Changes to a minibinder against a DUF7041 domain-containing protein

The target, from Araneoidea, possibly one domain of the full protein: MDETKEMMNSNEQKFEANKVRVKIPPFWEEKPEIWFFQVEAQFSIVNINQEETKFNYLVAQLHPKFIENIWVIIQSNAKNKYSCAKSRLLSTFIESEKKALKNYLLESH

The starting binder, 68 residues long: SEEEIARRAERAKKMAKEIQRRAKEAGLNFTYEKALLAYNLFVKYRELTGEPSDSIDDAMDFLAELLN

Here is the predicted structure of the unmutated complex.
Amino acid sequence: MDETKEMMNSNEQKFEANKVRVKIPPFWEEKPEIWFFQVEAQFSIVNINQEETKFNYLVAQLHPKFIENIWVIIQSNAKNKYSCAKSRLLSTFIESEKKALKNYLLESH
Amino acid sequence: SEEEIARRAERAKKMAKEIQRRAKEAGLNFTYEKALLAYNLFVKYRELTGEPSDSIDDAMDFLAELLN
């Protein structure tokens, strides 16, 4: 009875009052894995599951230099653009961090 | 928790000193600051890739692959 049927008007108002607006912070380039974790928690709360919708939210929060990084994905007809963009941004970050560490370790002093 | 943060920081100091010792045996003289940064990046890398580790052997493998 209560599983598929929406409740009284009071429950409908409480259901809407519990509805969380998606508030995606600006992309956190220094800790992108944590940023994606928080963003995906928000998607889960509001039941956003479609790749296209998640991709649009992602693109809206990226500085232009990161848009260049994923431009090929933006222009593609891929059905999994969010997943592809997330993977590319994280891989780029990880490789940049490893390169910076390598250079630092190889410096004299 | 604060206690867990403190334990992780103390372990990182121990691991940085061990990295220094092992790297020196291989002919690499890392400062303590470099070794600490390397260990902390190793731990972060393993957490980001879903294979958490804080072992010295894994840290040395990470460094060997990085420098190769």

The site lay mainly along a helical stretch of the target, where Leu90, Phe93, Ile94, Leu101, Tyr104, Leu105 and Leu106 offered nonpolar surface among the charged Glu97, Lys98 and Lys102. Target residues 30 to 33 bordered one end. The binder approached with its second and third helices and the loop residue Phe30. All structures and effects on binding described here were computed, not measured.

The first mutant, Leu37Arg with Lys44Arg, was a far better predicted binder and became the parent sequence, the design on which further changes were made. Arg37 rested against target Tyr104, as leucine had. Lys44 had formed a salt bridge with target Glu97, whereas Arg44 paired with target Glu33 and lay against Phe93. Arginine's broad, flat charged group suits an acid beside an aromatic ring, although neither change was tested alone.

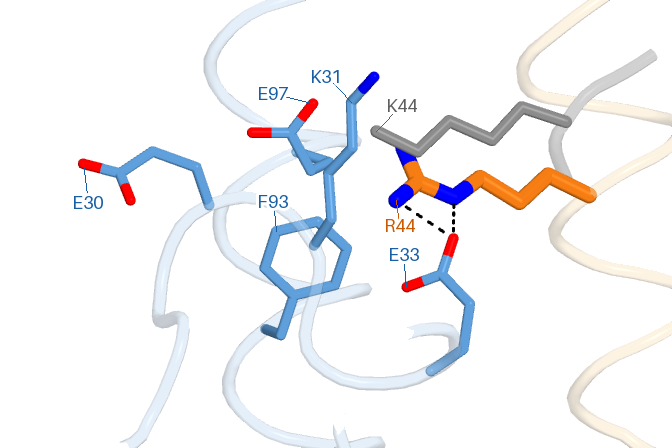
Lys44Arg, with the old side chain in gray, the new one in orange, and target residues including Glu33, Phe93 and Glu97 in blue. Dashes in these pictures mark polar contacts in a single prediction; only those that persist from model to model count as bonds in the text.

Phe30Ile with Lys34Glu reduced predicted binding. Lys34 had hydrogen bonded to the target backbone at Tyr104, Leu105 and Glu107, while Glu34 bonded to target His109 instead. Position 30 also shifted from target Leu105 to His109. Lysine can donate hydrogen bonds to the exposed carbonyls at a helix end and glutamate cannot, which may explain part of the loss.

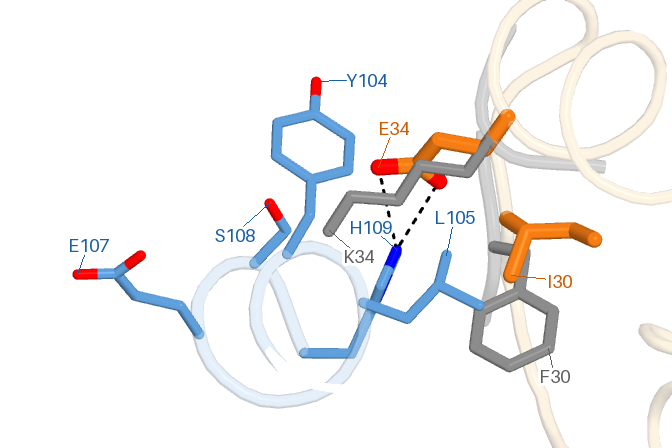
Lys34Glu and Phe30Ile near target Tyr104, Leu105 and His109.

The predicted effect of Phe30Val with Arg37Asp was strongly negative. No reliable model of the complex emerged, so the new contacts are unknown. Both side chains became shorter, perhaps giving up their hold on target Leu105 and Tyr104.

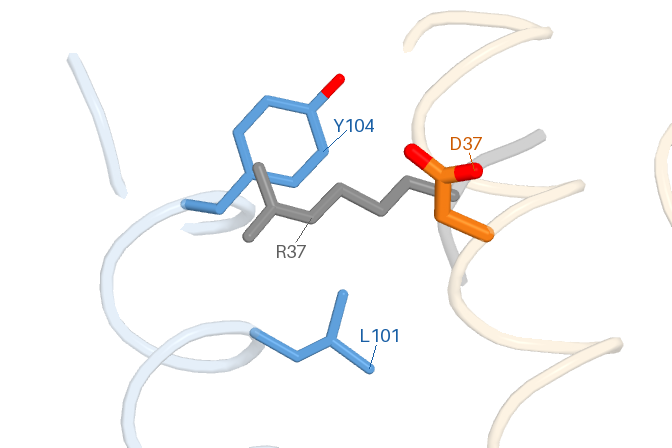
Arg37Asp beside target Leu101 and Tyr104.

Changing the binder by Glu33Val and Arg37Trp greatly reduced predicted binding. Position 33 still only grazed target Tyr104, while Trp37 extended beyond that ring to target Ala100 and Leu101. The contacts do not explain the drop, but they show that broader packing need not make a better design.

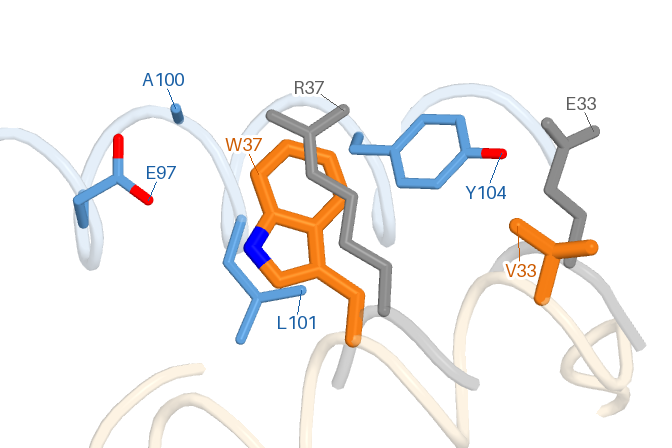
Arg37Trp and Glu33Val near target Ala100, Leu101 and Tyr104.

Arg44Trp with Leu66Arg was expected to hurt badly, and the binder could not be placed with confidence. Tryptophan could not keep the salt bridge to target Glu33. Leu66 had nestled among target Lys98, Leu101 and Lys102, where an arginine might be repelled by the lysines.

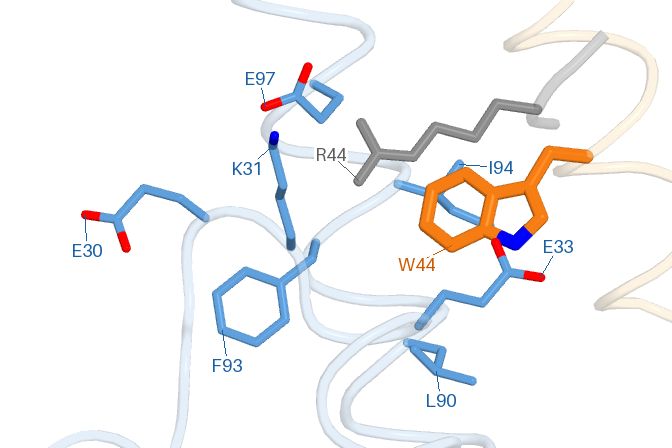
Arg44Trp near target Glu33, Phe93 and Ile94.

Lys34Tyr with Leu41Ile gave a much poorer predicted binder with an uncertain bound arrangement. Tyrosine removed the amino group that had bonded to the target backbone. Isoleucine, which branches closer to the main chain, may also have fitted poorly where Leu41 met target Glu97, Lys98 and Leu101.

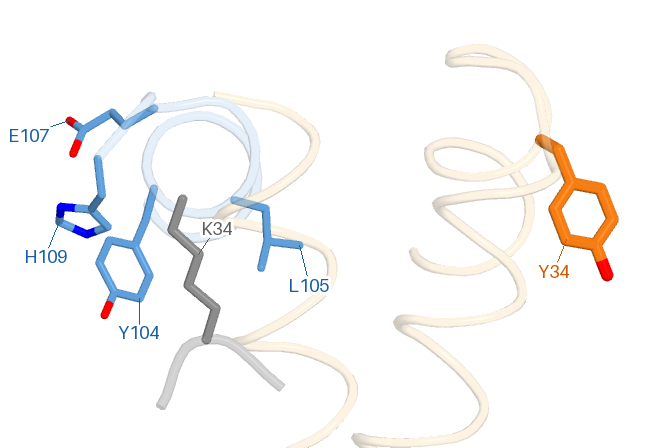
Lys34Tyr, overlaid on the parent's pose, near target Tyr104, Leu105 and Glu107.

Leu41Tyr with Arg44Lys left predicted binding essentially unchanged, and the parent sequence was kept. Tyr41 retained leucine's contacts and added hydrogen bonds to the target backbone at Ile94 and Lys98, while Lys44 preserved the salt bridge to target Glu33. Both changes may have been tolerated, or their effects may have cancelled.

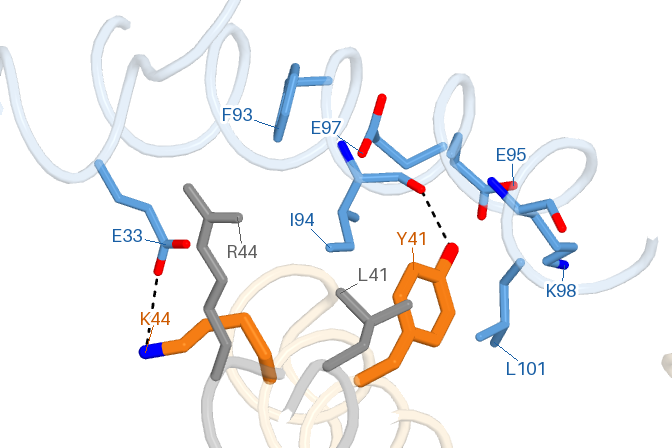
Leu41Tyr and Arg44Lys near target Glu33, Ile94 and Lys98.

With Phe30Tyr and Leu63Ala, predicted binding fell sharply, leaving no dependable complex to inspect. Phe30 had leaned on target Leu105, which Leu63 only brushed. A leucine with so little target contact may instead support the binder's own fold.

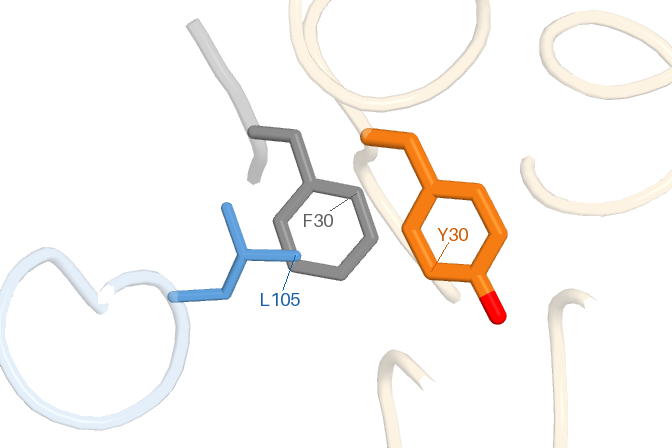
Phe30Tyr beside target Leu105.

Phe62Leu with Leu63Gln also had a large negative predicted effect, and its placement was unresolved. Losing the ring that lay against target Lys98, or making position 63 polar, could have unsettled the binder's third helix.

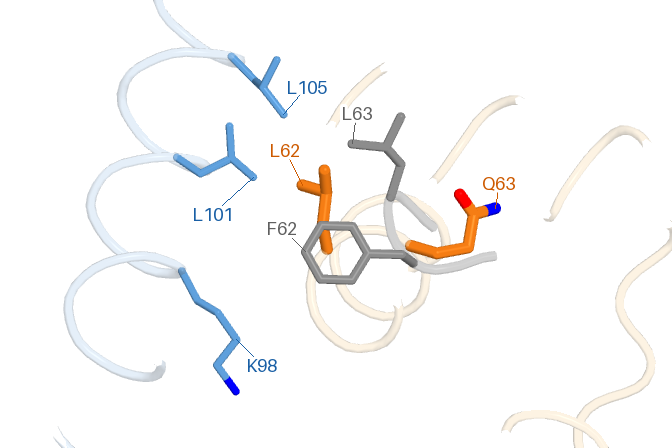
Phe62Leu and Leu63Gln near target Lys98, Leu101 and Leu105.

Phe30Trp with Arg44Phe was a poorer predicted binder. Trp30 still met target Leu105, and Phe44 lay against target Glu33, Phe93 and Ile94, but the salt bridge was gone. Nonpolar packing at position 44 may be an inadequate substitute for charge pairing.

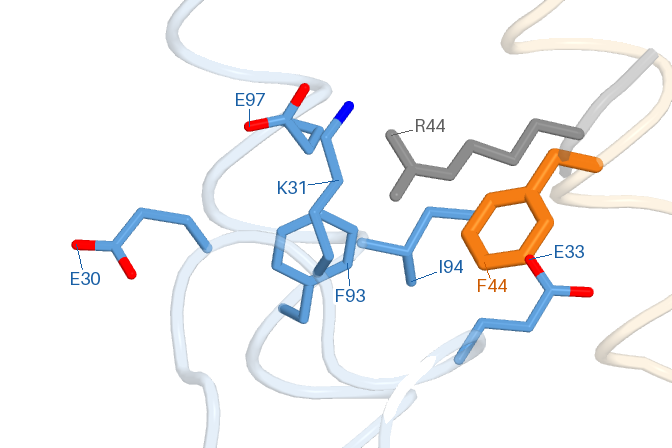
Arg44Phe near target Glu33, Phe93 and Ile94.

Predicted binding was greatly reduced by Arg44Val with Leu66Phe. Phe66 kept leucine's target neighbors, and Val44 reached target Leu90 and Ile94 but could not pair with Glu33. The binder appeared to shift, with its Glu4 and Arg8 now touching target Phe37 and its Lys34 losing the bond to target Glu107. A new salt bridge from Arg37 to target Glu97 evidently did not compensate.

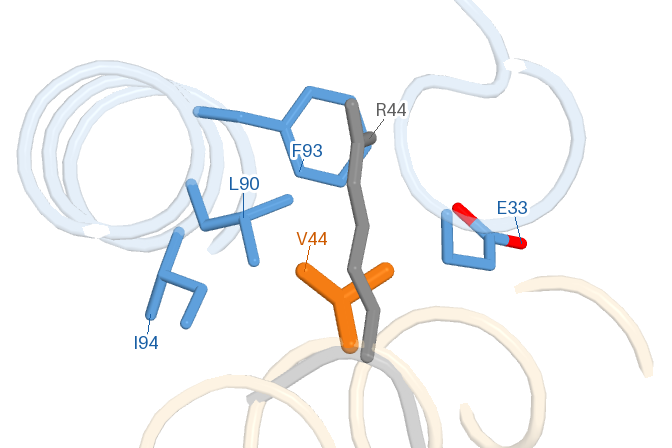
Arg44Val, with the parent overlaid on the new pose, near target Glu33, Leu90, Phe93 and Ile94.

Lys34Ser with Ala38Leu was expected to hurt severely and yielded no trustworthy complex. Serine is probably too short to reproduce lysine's bonds to the target backbone, and leucine may have crowded the spot where the small Ala38 met target Leu101.

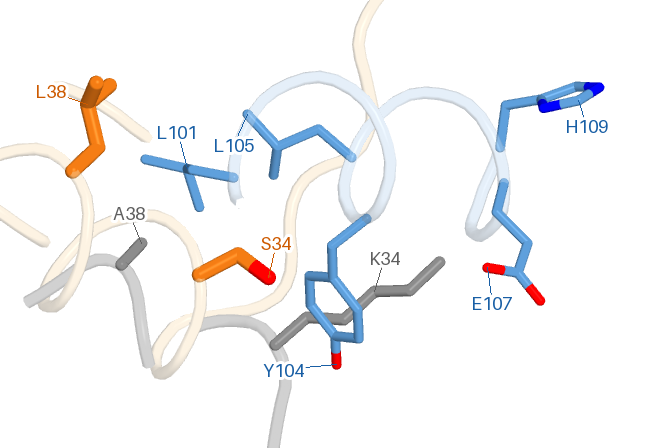
Lys34Ser and Ala38Leu near target Leu101, Tyr104 and Leu105.

The binder changes Glu33Lys and Leu63Lys lowered predicted binding steeply, again without a reliable placement. Both original residues had only skimmed the target, so lost contacts explain little. A charge at position 63 might have disturbed the binder's internal packing.

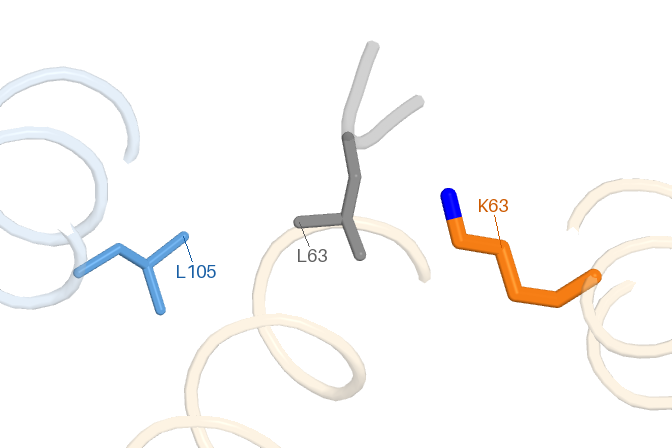
Leu63Lys, overlaid on the parent's pose, beside target Leu105.

Tyr45Ile with Leu48Met greatly improved predicted binding, and this mutant became the parent sequence. Ile45 kept tyrosine's contacts with target Ile94 and Lys98. Where Leu48 had rested on target Glu33, Met48 also reached Leu90, Phe93 and Ile94. Elsewhere, binder Phe62 gained contact with target Leu101, and Leu41 lost target Lys98. The longer, flexible methionine plausibly fitted the nonpolar patch better, though the credit belongs to the pair.

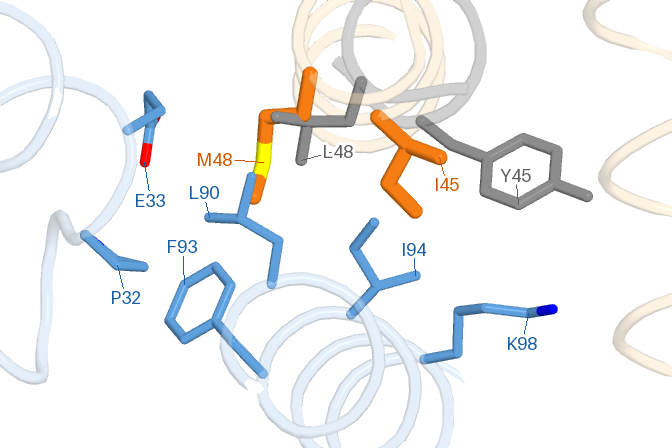
Leu48Met and Tyr45Ile near target Leu90, Phe93, Ile94 and Lys98.

Against this new parent, Arg37Asp with Leu41Tyr had a negative predicted effect. Asp37 added a hydrogen bond to target Tyr104, and Tyr41 kept leucine's contacts with target Glu97 and Leu101, but Lys34 lost its bond to the backbone of target Leu105. Both mutants carrying Asp37 fared worse, suggesting that aspartate suits this position poorly.

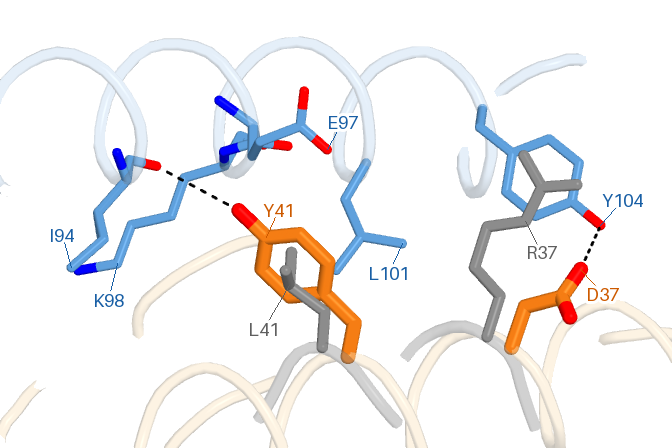
Leu41Tyr and Arg37Asp near target Glu97, Leu101 and Tyr104.

Arg44Pro with Leu67Ser made a far poorer predicted binder whose contacts could not be assigned. In the parent, Arg44 paired with target Glu33 and bonded to the backbone of target Glu30. Proline offers neither interaction and tends to break helices, while serine removed the nonpolar side chain that had covered target Leu106.

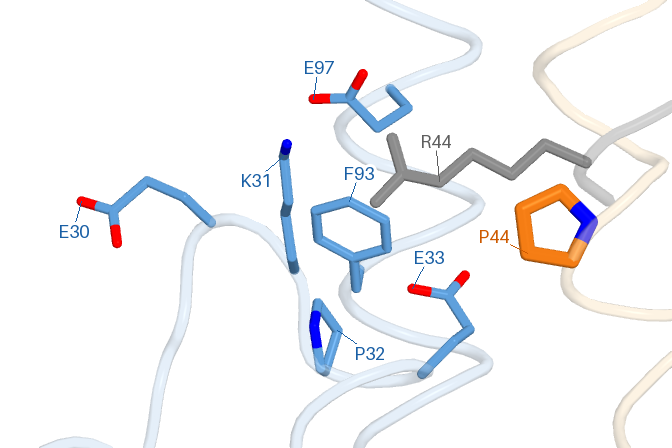
Arg44Pro near target Glu30, Glu33 and Phe93.

Predicted binding stayed about level after the binder changes Glu33Arg and Leu41Gln, which were not carried forward. Position 33 remained at the fringe, by target Tyr104. Gln41 still touched target Leu101 and hydrogen bonded to Glu97, suggesting that this partly charged spot can accommodate a polar side chain.

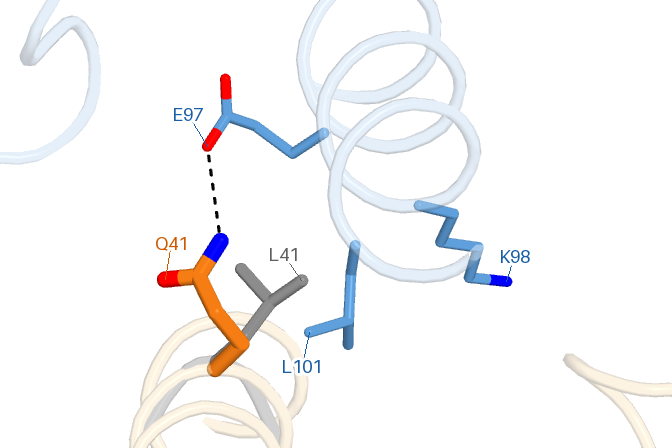
Leu41Gln near target Glu97, Lys98 and Leu101.

Leu63Ala with Leu67Asn reduced predicted binding drastically, and no convincing complex was found. Asparagine is a poor partner for target Leu106, which Leu67 had contacted. Every mutant that replaced Leu63 fared much worse, consistent with a structural role, although each carried a second change.

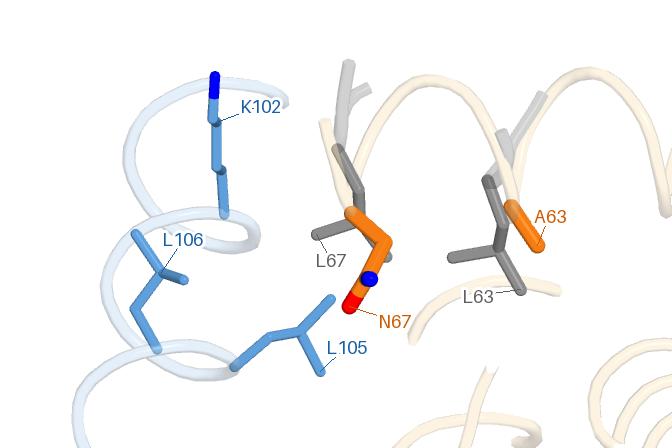
Leu67Asn and Leu63Ala near target Lys102, Leu105 and Leu106.

Lys34Gln with Met48Glu was expected to hurt greatly. Gln34 kept the bond to the backbone of target Tyr104 and added one to Ser108, but lost those to Leu105 and Glu107. Glu48 gave up target Leu90, Phe93 and Ile94 and sat close to target Glu33, where the like charges probably repelled.

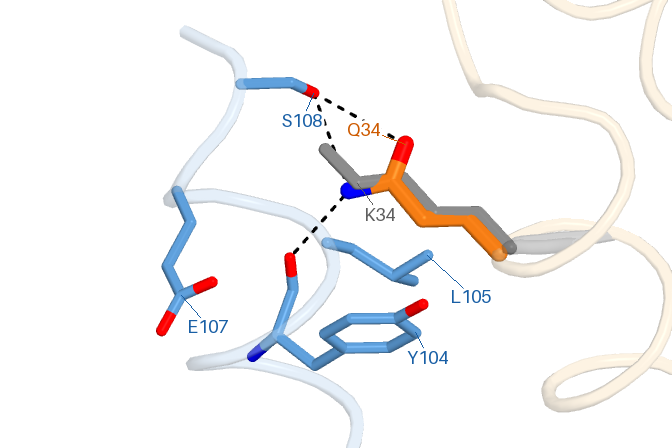
Lys34Gln near target Tyr104, Leu105, Glu107 and Ser108.

The best design combined Leu37Arg, Lys44Arg, Tyr45Ile and Leu48Met. It was a far better predicted binder than the starting design, and its interface was modelled with confidence.

Its sequence: SEEEIARRAERAKKMAKEIQRRAKEAGLNFTYEKALRAYNLFVRIREMTGEPSDSIDDAMDFLAELLN

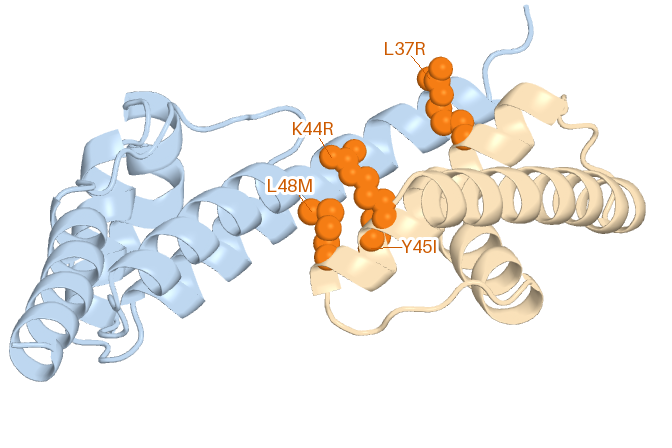
The whole final complex, with the target in pale blue, the binder in pale orange and the side chains changed from the start as orange spheres.

For this target, the predictions favor a nonpolar binder face with a positive residue at each end. At one end, Lys34 bonds to the backbone where the target helix finishes, with Arg37 nearby on target Tyr104. At the other, Arg44 pairs with target Glu33, a role lysine may also fill. Beside it, Ile45 and Met48 together cover the patch around target Ile94. Binder Phe30, Ala38, Phe62, Leu66 and Leu67 supply the packing along target Leu101, Leu105 and Leu106, and Leu63 seems worth keeping despite its slight contact. Position 41 appears more permissive, accepting tyrosine or glutamine in some combinations.

The predictions disfavor replacing Lys34, removing the positive charge at 44, placing acids at 37 or 48, and putting polar residues in place of the leucines at 63, 66 and 67. Because all changes came in pairs, these preferences for individual positions remain inferences.